The surface that this nanobody covered was mostly helical, with charged and hydrophobic side chains lying side by side and a strand and loop at one edge. It belonged to a Rhizobium protein annotated as a glycine/D-amino acid oxidase-like deaminating enzyme, of which the sequence here may be a single domain. Every structure and outcome described was computed, and none was measured.

Target: MALHLWTKPVTVEARATGGRIRIPSPDRALEYMMNEWPTLEEGQAYKEAKQAMLDAAEGNIDPESARQAFIAALEEGEVYVFDK

Starting binder: QVQLQESGGGLVQPGGSLRLSCAASGSISSLGWMGWYRQDPGKGRELVALIFRNGGIEYAGSVKGRFTISRDNAKNTVYLEMSSLKPEDTAVYYCNAKRFDEDGEAEQFWGQGTQVTVSS

Backbone model:
């Protein structure tokens, strides 16, 4: 199975514990967005990032473009991102 | 330590319907998602549908509106109801599941596949 790992993972704050969550791939990002999303409403950046993660799983988007879309969704949802 | 067993494939005419089942056993409580992929001969596997631990659902565009994924937690079984079937839906359908560790690294599991053939 070909993996679409990001060269630089996205690390986000786990506000409830004060820890860090390492998100190294579009698959983990999608799972985080669908299972662990800590904020309210799905805004436009959230919707675009979800599609980008699905597209990345199919090999239909550049991995770094998918990473940037995910970061935009995190910023829209006011999730702190370490070391962008 | 996760076993997936598909059933329900077969031969059907265009416009017909089938229901696929995927029974999961083993260490399944921590799975992040389960879903269905399909594969044409000589091609890679393509996503069909996902159901997430929290109940969220995503479909590939080519099947949206025609296929429905669902889960029976009491039986640890995921279903794919396929309707309005077309010849291009012909493929081997694979059940898939993924779990993610604390570092975000994926472990995935596959069934052995079930053939769906749509032909006149």
């Amino acid at each position: 199975m070909a993996l679409h790992l990001w060269t630089k993972p996205v690390t986000v704050e786990a506000r409830a514990t004060g820890g860090r969550i390492r998100i190294p791939s579009p698959d983990r990002a999608l799972e985080y967005m669908m299972n662990e999303w800590p904020t309210l409403e799905e805004g436009q950046a959230y919707k675009e990032a979800k599609q980008a993660m699905l597209d990345a799983a199919e090999g239909n988007i550049d991995p770094e473009s998918a990473r940037q879309a995910f970061i935009a969704a995190l910023e829209e949802g006011e999730v702190y991102v370490f070391d962008k | 330590q996760v076993q997936l067993q598909e059933s329900g494939g077969g031969l059907v005419q265009p416009g017909g319907s089938l229901r696929l089942s995927c029974a999961a056993s083993g260490s399944i409580s921590s799975l992040g998602w389960m879903g269905w992929y399909r594969q044409d001969p000589g091609k890679g596997r393509e996503l069909v549908a996902l159901i997430f631990r929290n109940g969220g659902i995503e479909y590939a565009g080519s099947v949206k509106g025609r296929f429905t994924i669902s889960r029976d937690n009491a039986k640890n079984t995921v279903y794919l109801e396929m309707s309005s079937l077309k010849p291009e839906d012909t493929a081997v359908y694979y059940c898939n599941a993924k779990r993610f560790d604390e570092d975000g690294e994926a472990e995935q599991f596959w069934g052995q596949g079930t053939q769906v053939t749509v032909s006149s």

Residues are numbered sequentially along each chain, not by an antibody scheme. The three binder CDRs met the target's helical stretch from D27 to N35, while CDR2 also reached its K50 and L54, and CDR3 its R22. Each candidate was made from the running best, initially the starting binder, and edits always name binder residues.

The first candidate combined G104L and E105G in CDR3. G104 had grazed the target's R22, P24 and R28, and E105 had formed a salt bridge with R22. This form of the binder was predicted to grip far less tightly. It had no reliable pose, so the lost charge and the added bulk remained equally plausible causes.

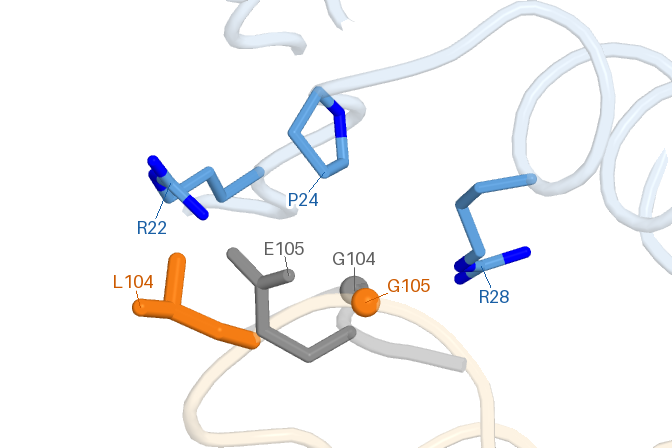
G104L and E105G laid onto the earlier pose near target R22, P24 and R28, with old side chains gray, new ones orange and target residues blue. The close-ups each come from a single predicted structure, whose polar contacts are dashed; only those that persist from model to model count as bonds in the text.

Next came R53Y in CDR2 with E105L. R53 had paired with the target's E31, rested against its N35 and hydrogen-bonded to N35 through the backbone; E105 had paired with target R22. Predicted binding after these edits was about the same. Y53 kept the backbone bond and L105 found target L5, while binder D103 lost its bond to R22. Both salt bridges could apparently be spared here, perhaps offset by the new hydrophobic contact, but the edits were not kept.

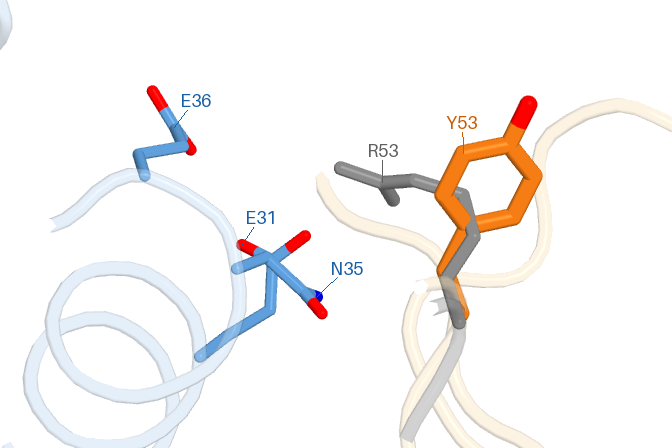
R53Y beside target E31, N35 and E36.

G32Y in CDR1 was paired with I57L in CDR2. The G32 backbone had hydrogen-bonded to target N35, and I57 had only brushed target M34. Against the running best, this binder showed a large loss of predicted affinity. Y32 lay on target E31, L57 made no lasting contact, and binder R53 lost its hold on E31 and N35. The ring may have crowded the neighboring loop.

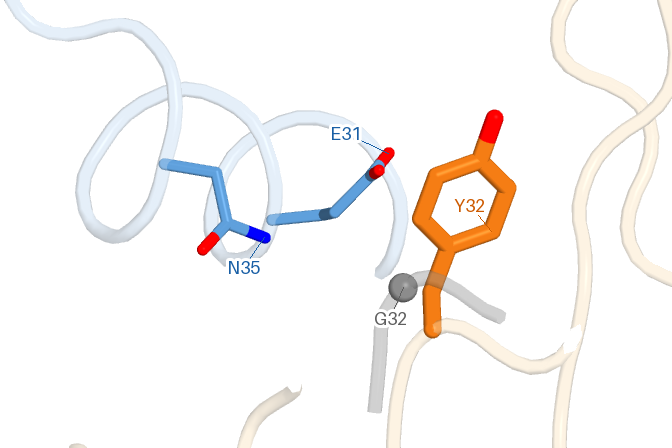
G32Y beside target E31 and N35.

Another candidate carried F52I and G104F. F52, in CDR2, had lain across the target's L30, E31 and M34, while G104 had made only glancing contacts near target R22. With these edits included, the binder was expected to fall far short of the running best. No dependable pose emerged. A branched isoleucine may cover that patch poorly, though G104F could also have been responsible.

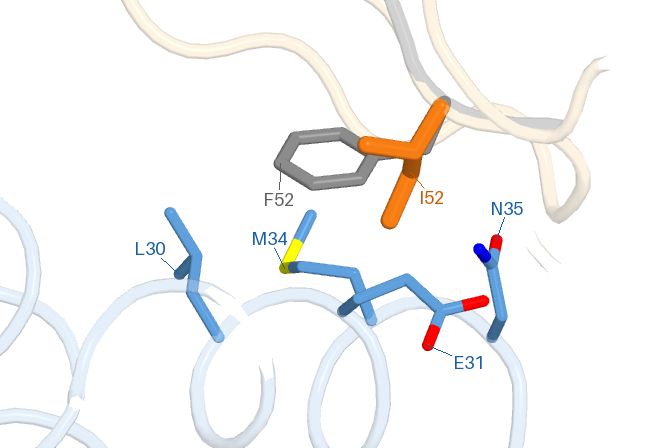
F52I laid onto the earlier pose near target L30, E31, M34 and N35.

G56A added one methyl group to a CDR2 glycine that had skimmed target M34. The G56A form was predicted to grip less tightly. Alanine still hardly reached M34, and despite some new packing elsewhere, binder G32 and R53 lost their backbone bonds to target N35. Glycine may have allowed a loop shape that supported those bonds.

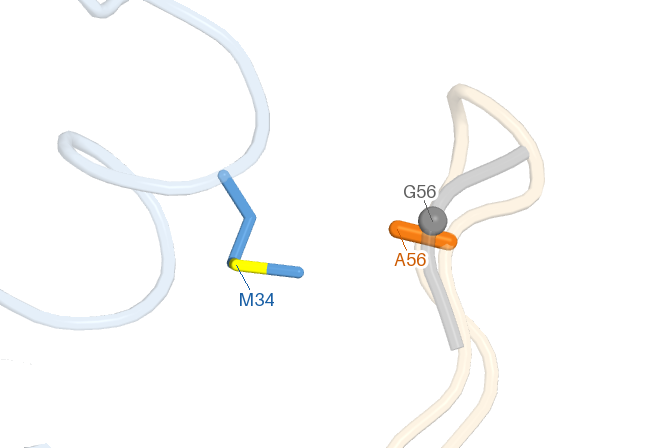
G56A beside target M34.

G32Y returned with D103G in CDR3. The old residues had made backbone hydrogen bonds to the target's N35 and R22, respectively. Modelled binding was much weaker, and the binder could not be placed with confidence. Tyrosine at 32 was the common factor with the earlier pair, although a more flexible CDR3 might also have contributed.

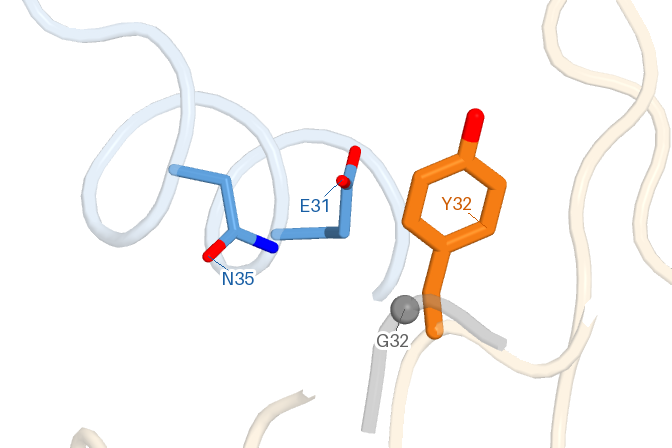
G32Y near target E31 and N35.

R53Q and G104L replaced the arginine that held target E31 and N35 and the glycine near target R22. Compared with the running best, the candidate lost predicted affinity. Q53 scarcely reached N35, L104 found no steady partner, and binder E105 lost its salt bridge to R22. Both loops seemed to have given up contacts without replacing them.

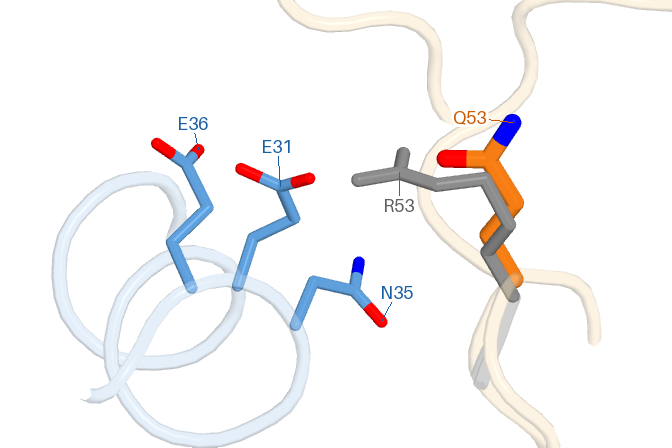
R53Q beside target E31, N35 and E36.

F100G removed the CDR3 ring that had rested on the target's D27, R28 and E31. Carrying this edit, the binder was expected to underperform the running best by a wide margin. No convincing pose remained. Charged side chains have carbon stems that can support a flat ring, and this lone edit suggested that the ring was an anchor there.

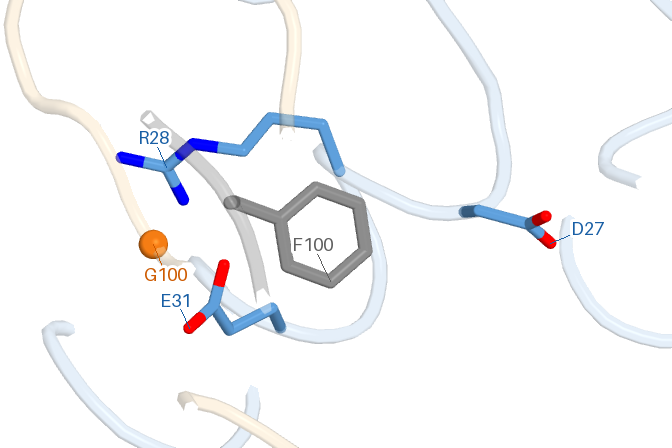
F100G near target D27, R28 and E31.

G32A and G104R changed two glycines, one bonded to target N35 and the other lightly touching target R22, P24 and R28. This form was predicted to hold the target much less tightly. A32 pressed on target E31, R104 made no stable contact, and binder R53 and D103 lost their backbone bonds. Even a methyl may have been too much at 32, though an arginine near two target arginines was also suspect.

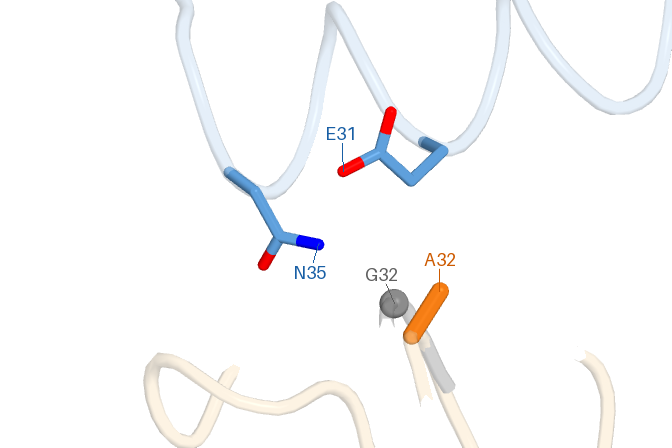
G32A beside target E31 and N35.

G56M and F100M put methionines in place of the glycine skimming target M34 and the ring on target D27, R28 and E31. Computed binding was far weaker. M56 packed against M34 and M100 kept the ring's partners, but the pose shifted. New contacts formed, including framework ones to the target's L54 and E58, while the binder's G32 bond to N35 and R53 salt bridge disappeared. Locally reasonable packing had apparently come at the expense of the overall fit.

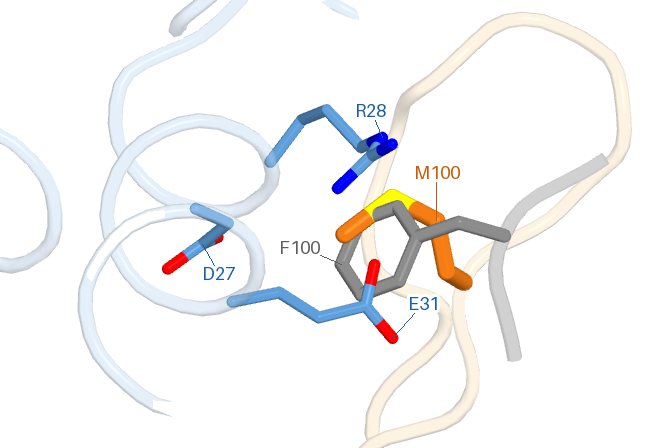
F100M beside target D27, R28 and E31.

L50A and F52L trimmed two CDR2 residues. L50 had just reached the target's L30 and L54, and F52 had covered its L30, E31 and M34. Relative to the running best, predicted affinity dropped sharply. With no trustworthy pose to inspect, I could only infer that too little hydrophobic surface remained.

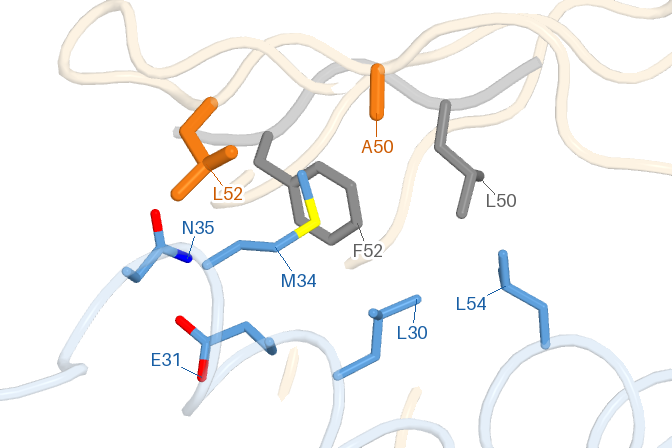
L50A and F52L near target L30, E31, M34, N35 and L54.

W33F in CDR1 came with F100I. W33 had packed against target D27 and L30, and F100 against target D27, R28 and E31. With both edits, the binder was expected to trail the running best badly. F33 held only D27, and although I100 kept the ring's partners, binder G32 and R53 lost their polar links to the helix. Touching the same residues was perhaps no substitute for having the same shape.

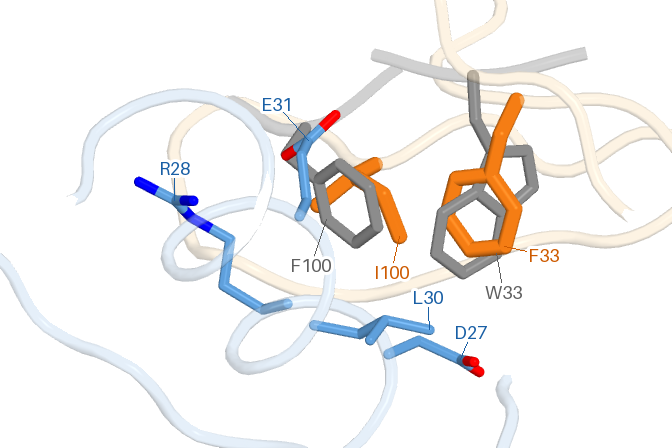
W33F and F100I beside target D27, R28, L30 and E31.

F100E and G104R put charges in place of the ring on target D27, R28 and E31 and the glycine near target R22 and R28. This form was predicted to grip far less tightly, and it had no settled pose. In the original arrangement each new charge would have faced like charges, plausibly compounding the loss of the ring.

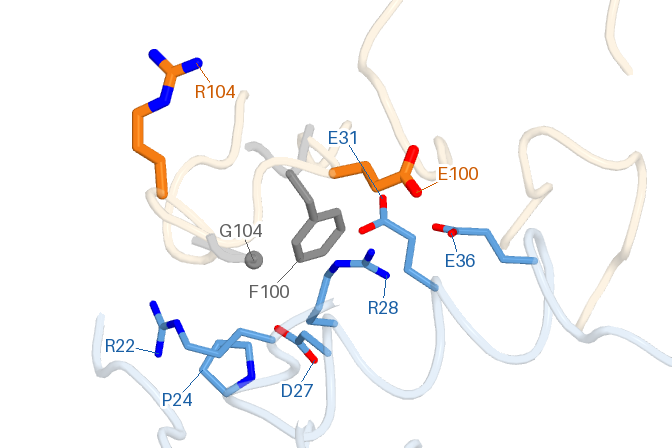
F100E and G104R near target R22, P24, D27, R28 and E31.

W33F was then combined with E58Y in CDR2. W33 had touched target D27 and L30, while the binder's E58 had packed on target K50 and L54 and formed a salt bridge with K50. Predicted binding was stronger, and this became the running best. F33 lay on target D27 and E31, and Y58 kept only L54. Binder K98 traded its salt bridge with D27 for packing, and binder Q108 reached the target's M1 and L3. The smaller ring may have let the binder settle differently, but neither edit was isolated.

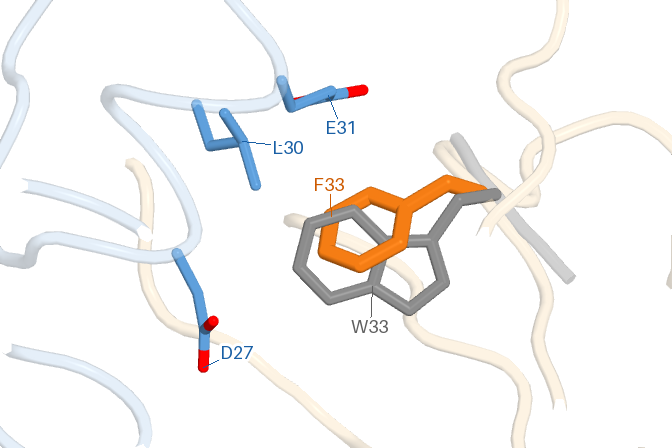
W33F beside target D27, L30 and E31.

The following candidate reverted position 58 with Y58E and added D103Q. Y58 had rested on target L54, and the D103 backbone had bonded to target R22. Compared with the running best, it gained predicted affinity, and both edits were carried forward. The restored glutamate regained target K50, the backbone of binder framework residue L47 bonded to the target's own E58, and Q103 kept the R22 bond. The recovered salt bridge was a plausible contributor, though D103Q could have mattered too.

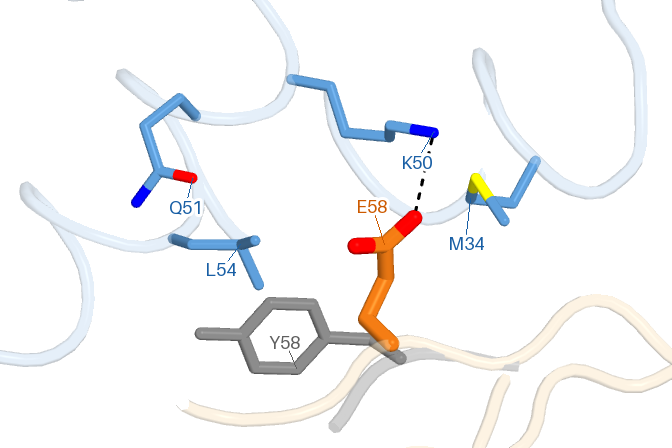
Y58E beside target M34, K50, Q51 and L54.

F33L and R53I replaced the ring on target D27 and E31 and the arginine holding target E31 and N35. With these included, the binder was expected to underperform the running best. L33 only grazed E31, and I53 kept packing on N35 without either polar bond. Thinner coverage of the acidic patch probably hurt, although the cost could not be divided between the edits.

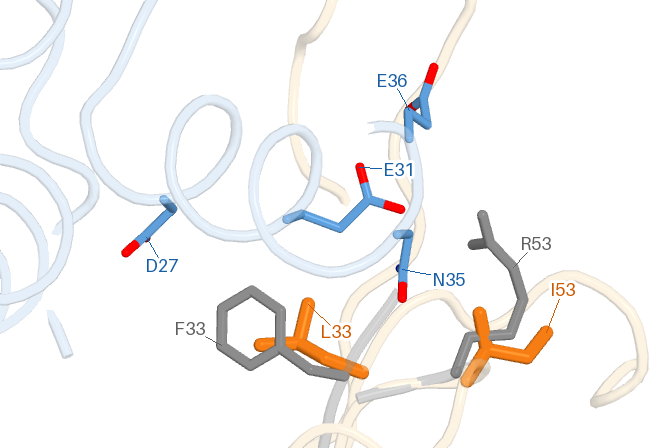
F33L and R53I beside target D27, E31, N35 and E36.

F33Y added a hydroxyl to that same ring over target D27 and E31. The F33Y form was predicted to grip about as tightly, and phenylalanine stayed. Y33 hydrogen-bonded to D27 and still packed on E31. The bond may have done no more than repay the cost of shedding water from both groups.

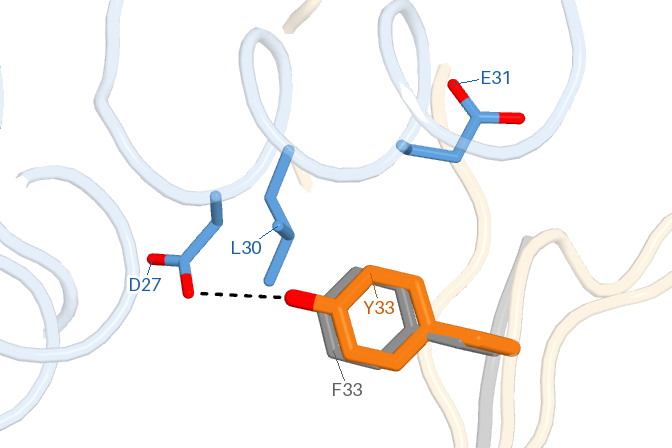
F33Y beside target D27, L30 and E31.

G32T, on its own, replaced the glycine whose backbone bonded to target N35. Modelled binding was much weaker. T32 pushed against target E31 and gave up the N35 bond; binder F52 and R53 lost their contacts with E31, and binder F33 lost target D27. Together with the tyrosine and alanine candidates, this suggested that the position had no room for a side chain.

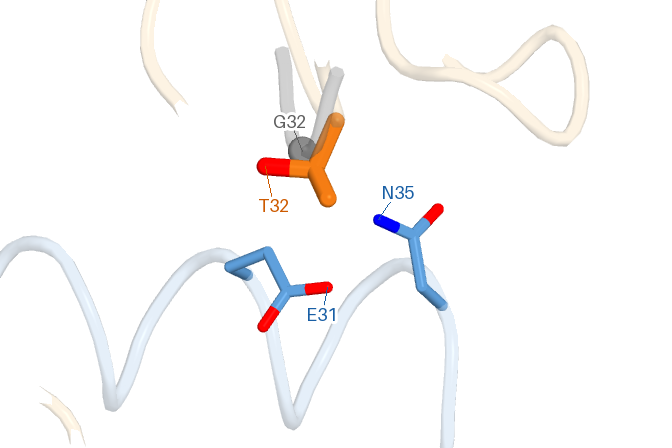
G32T beside target E31 and N35.

N54A shortened a CDR2 residue that had packed on target N35, bonded to it through its own backbone, and also bonded to the N35 backbone. Against the running best, this binder gained predicted affinity and took its place. A54 kept the packing and its own backbone bond, losing only the other bond. The contacts did not explain the gain, though burying a methyl may have cost less than burying an amide.

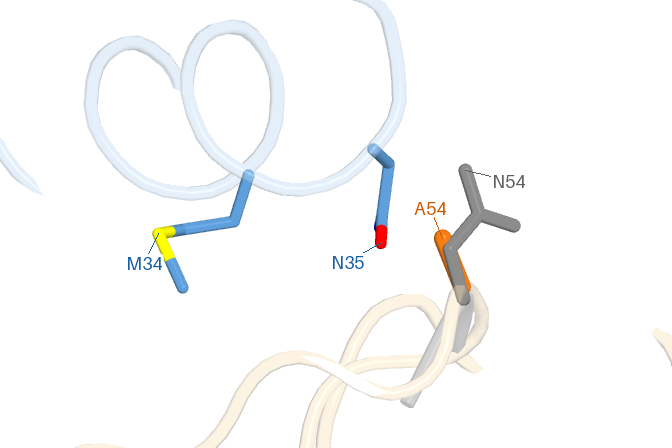
N54A beside target M34 and N35.

That candidate was the best of the run. It differed from the start by W33F, N54A and D103Q, had a confidently modelled interface, and was predicted to bind far more strongly.

Final binder: QVQLQESGGGLVQPGGSLRLSCAASGSISSLGFMGWYRQDPGKGRELVALIFRAGGIEYAGSVKGRFTISRDNAKNTVYLEMSSLKPEDTAVYYCNAKRFDEQGEAEQFWGQGTQVTVSS

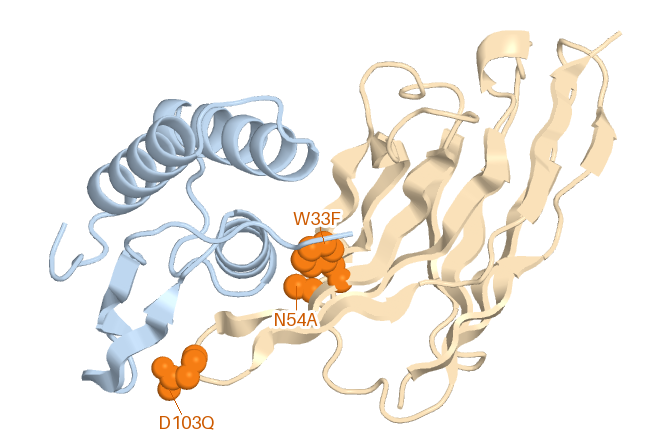
The final complex, with the target pale blue, the binder pale orange and side chains that differ from the start as orange spheres.

For this target, the predictions favored aromatic rings laid along the helix: binder F100 over target D27, R28 and E31, binder F52 over target L30, E31 and M34, and phenylalanine or tyrosine at binder position 33. Around target N35 they favored backbone hydrogen bonds from binder positions 32, 53 and 54, with glycine at 32, alanine at 54 and glycine nearby at 56. The best design also paired binder R53, E58 and E105 with target E31, K50 and R22, though each bridge could be lost in some combination without a predicted penalty, and binder Q103 and Q108 held the edge at target R22, M1 and L3. The predictions argued most directly against adding a side chain at binder position 32 or 56 and against removing the ring at 100. Aliphatic residues at binder position 52 and bulky ones at 104 also looked worth avoiding, although those were only ever tried alongside another edit.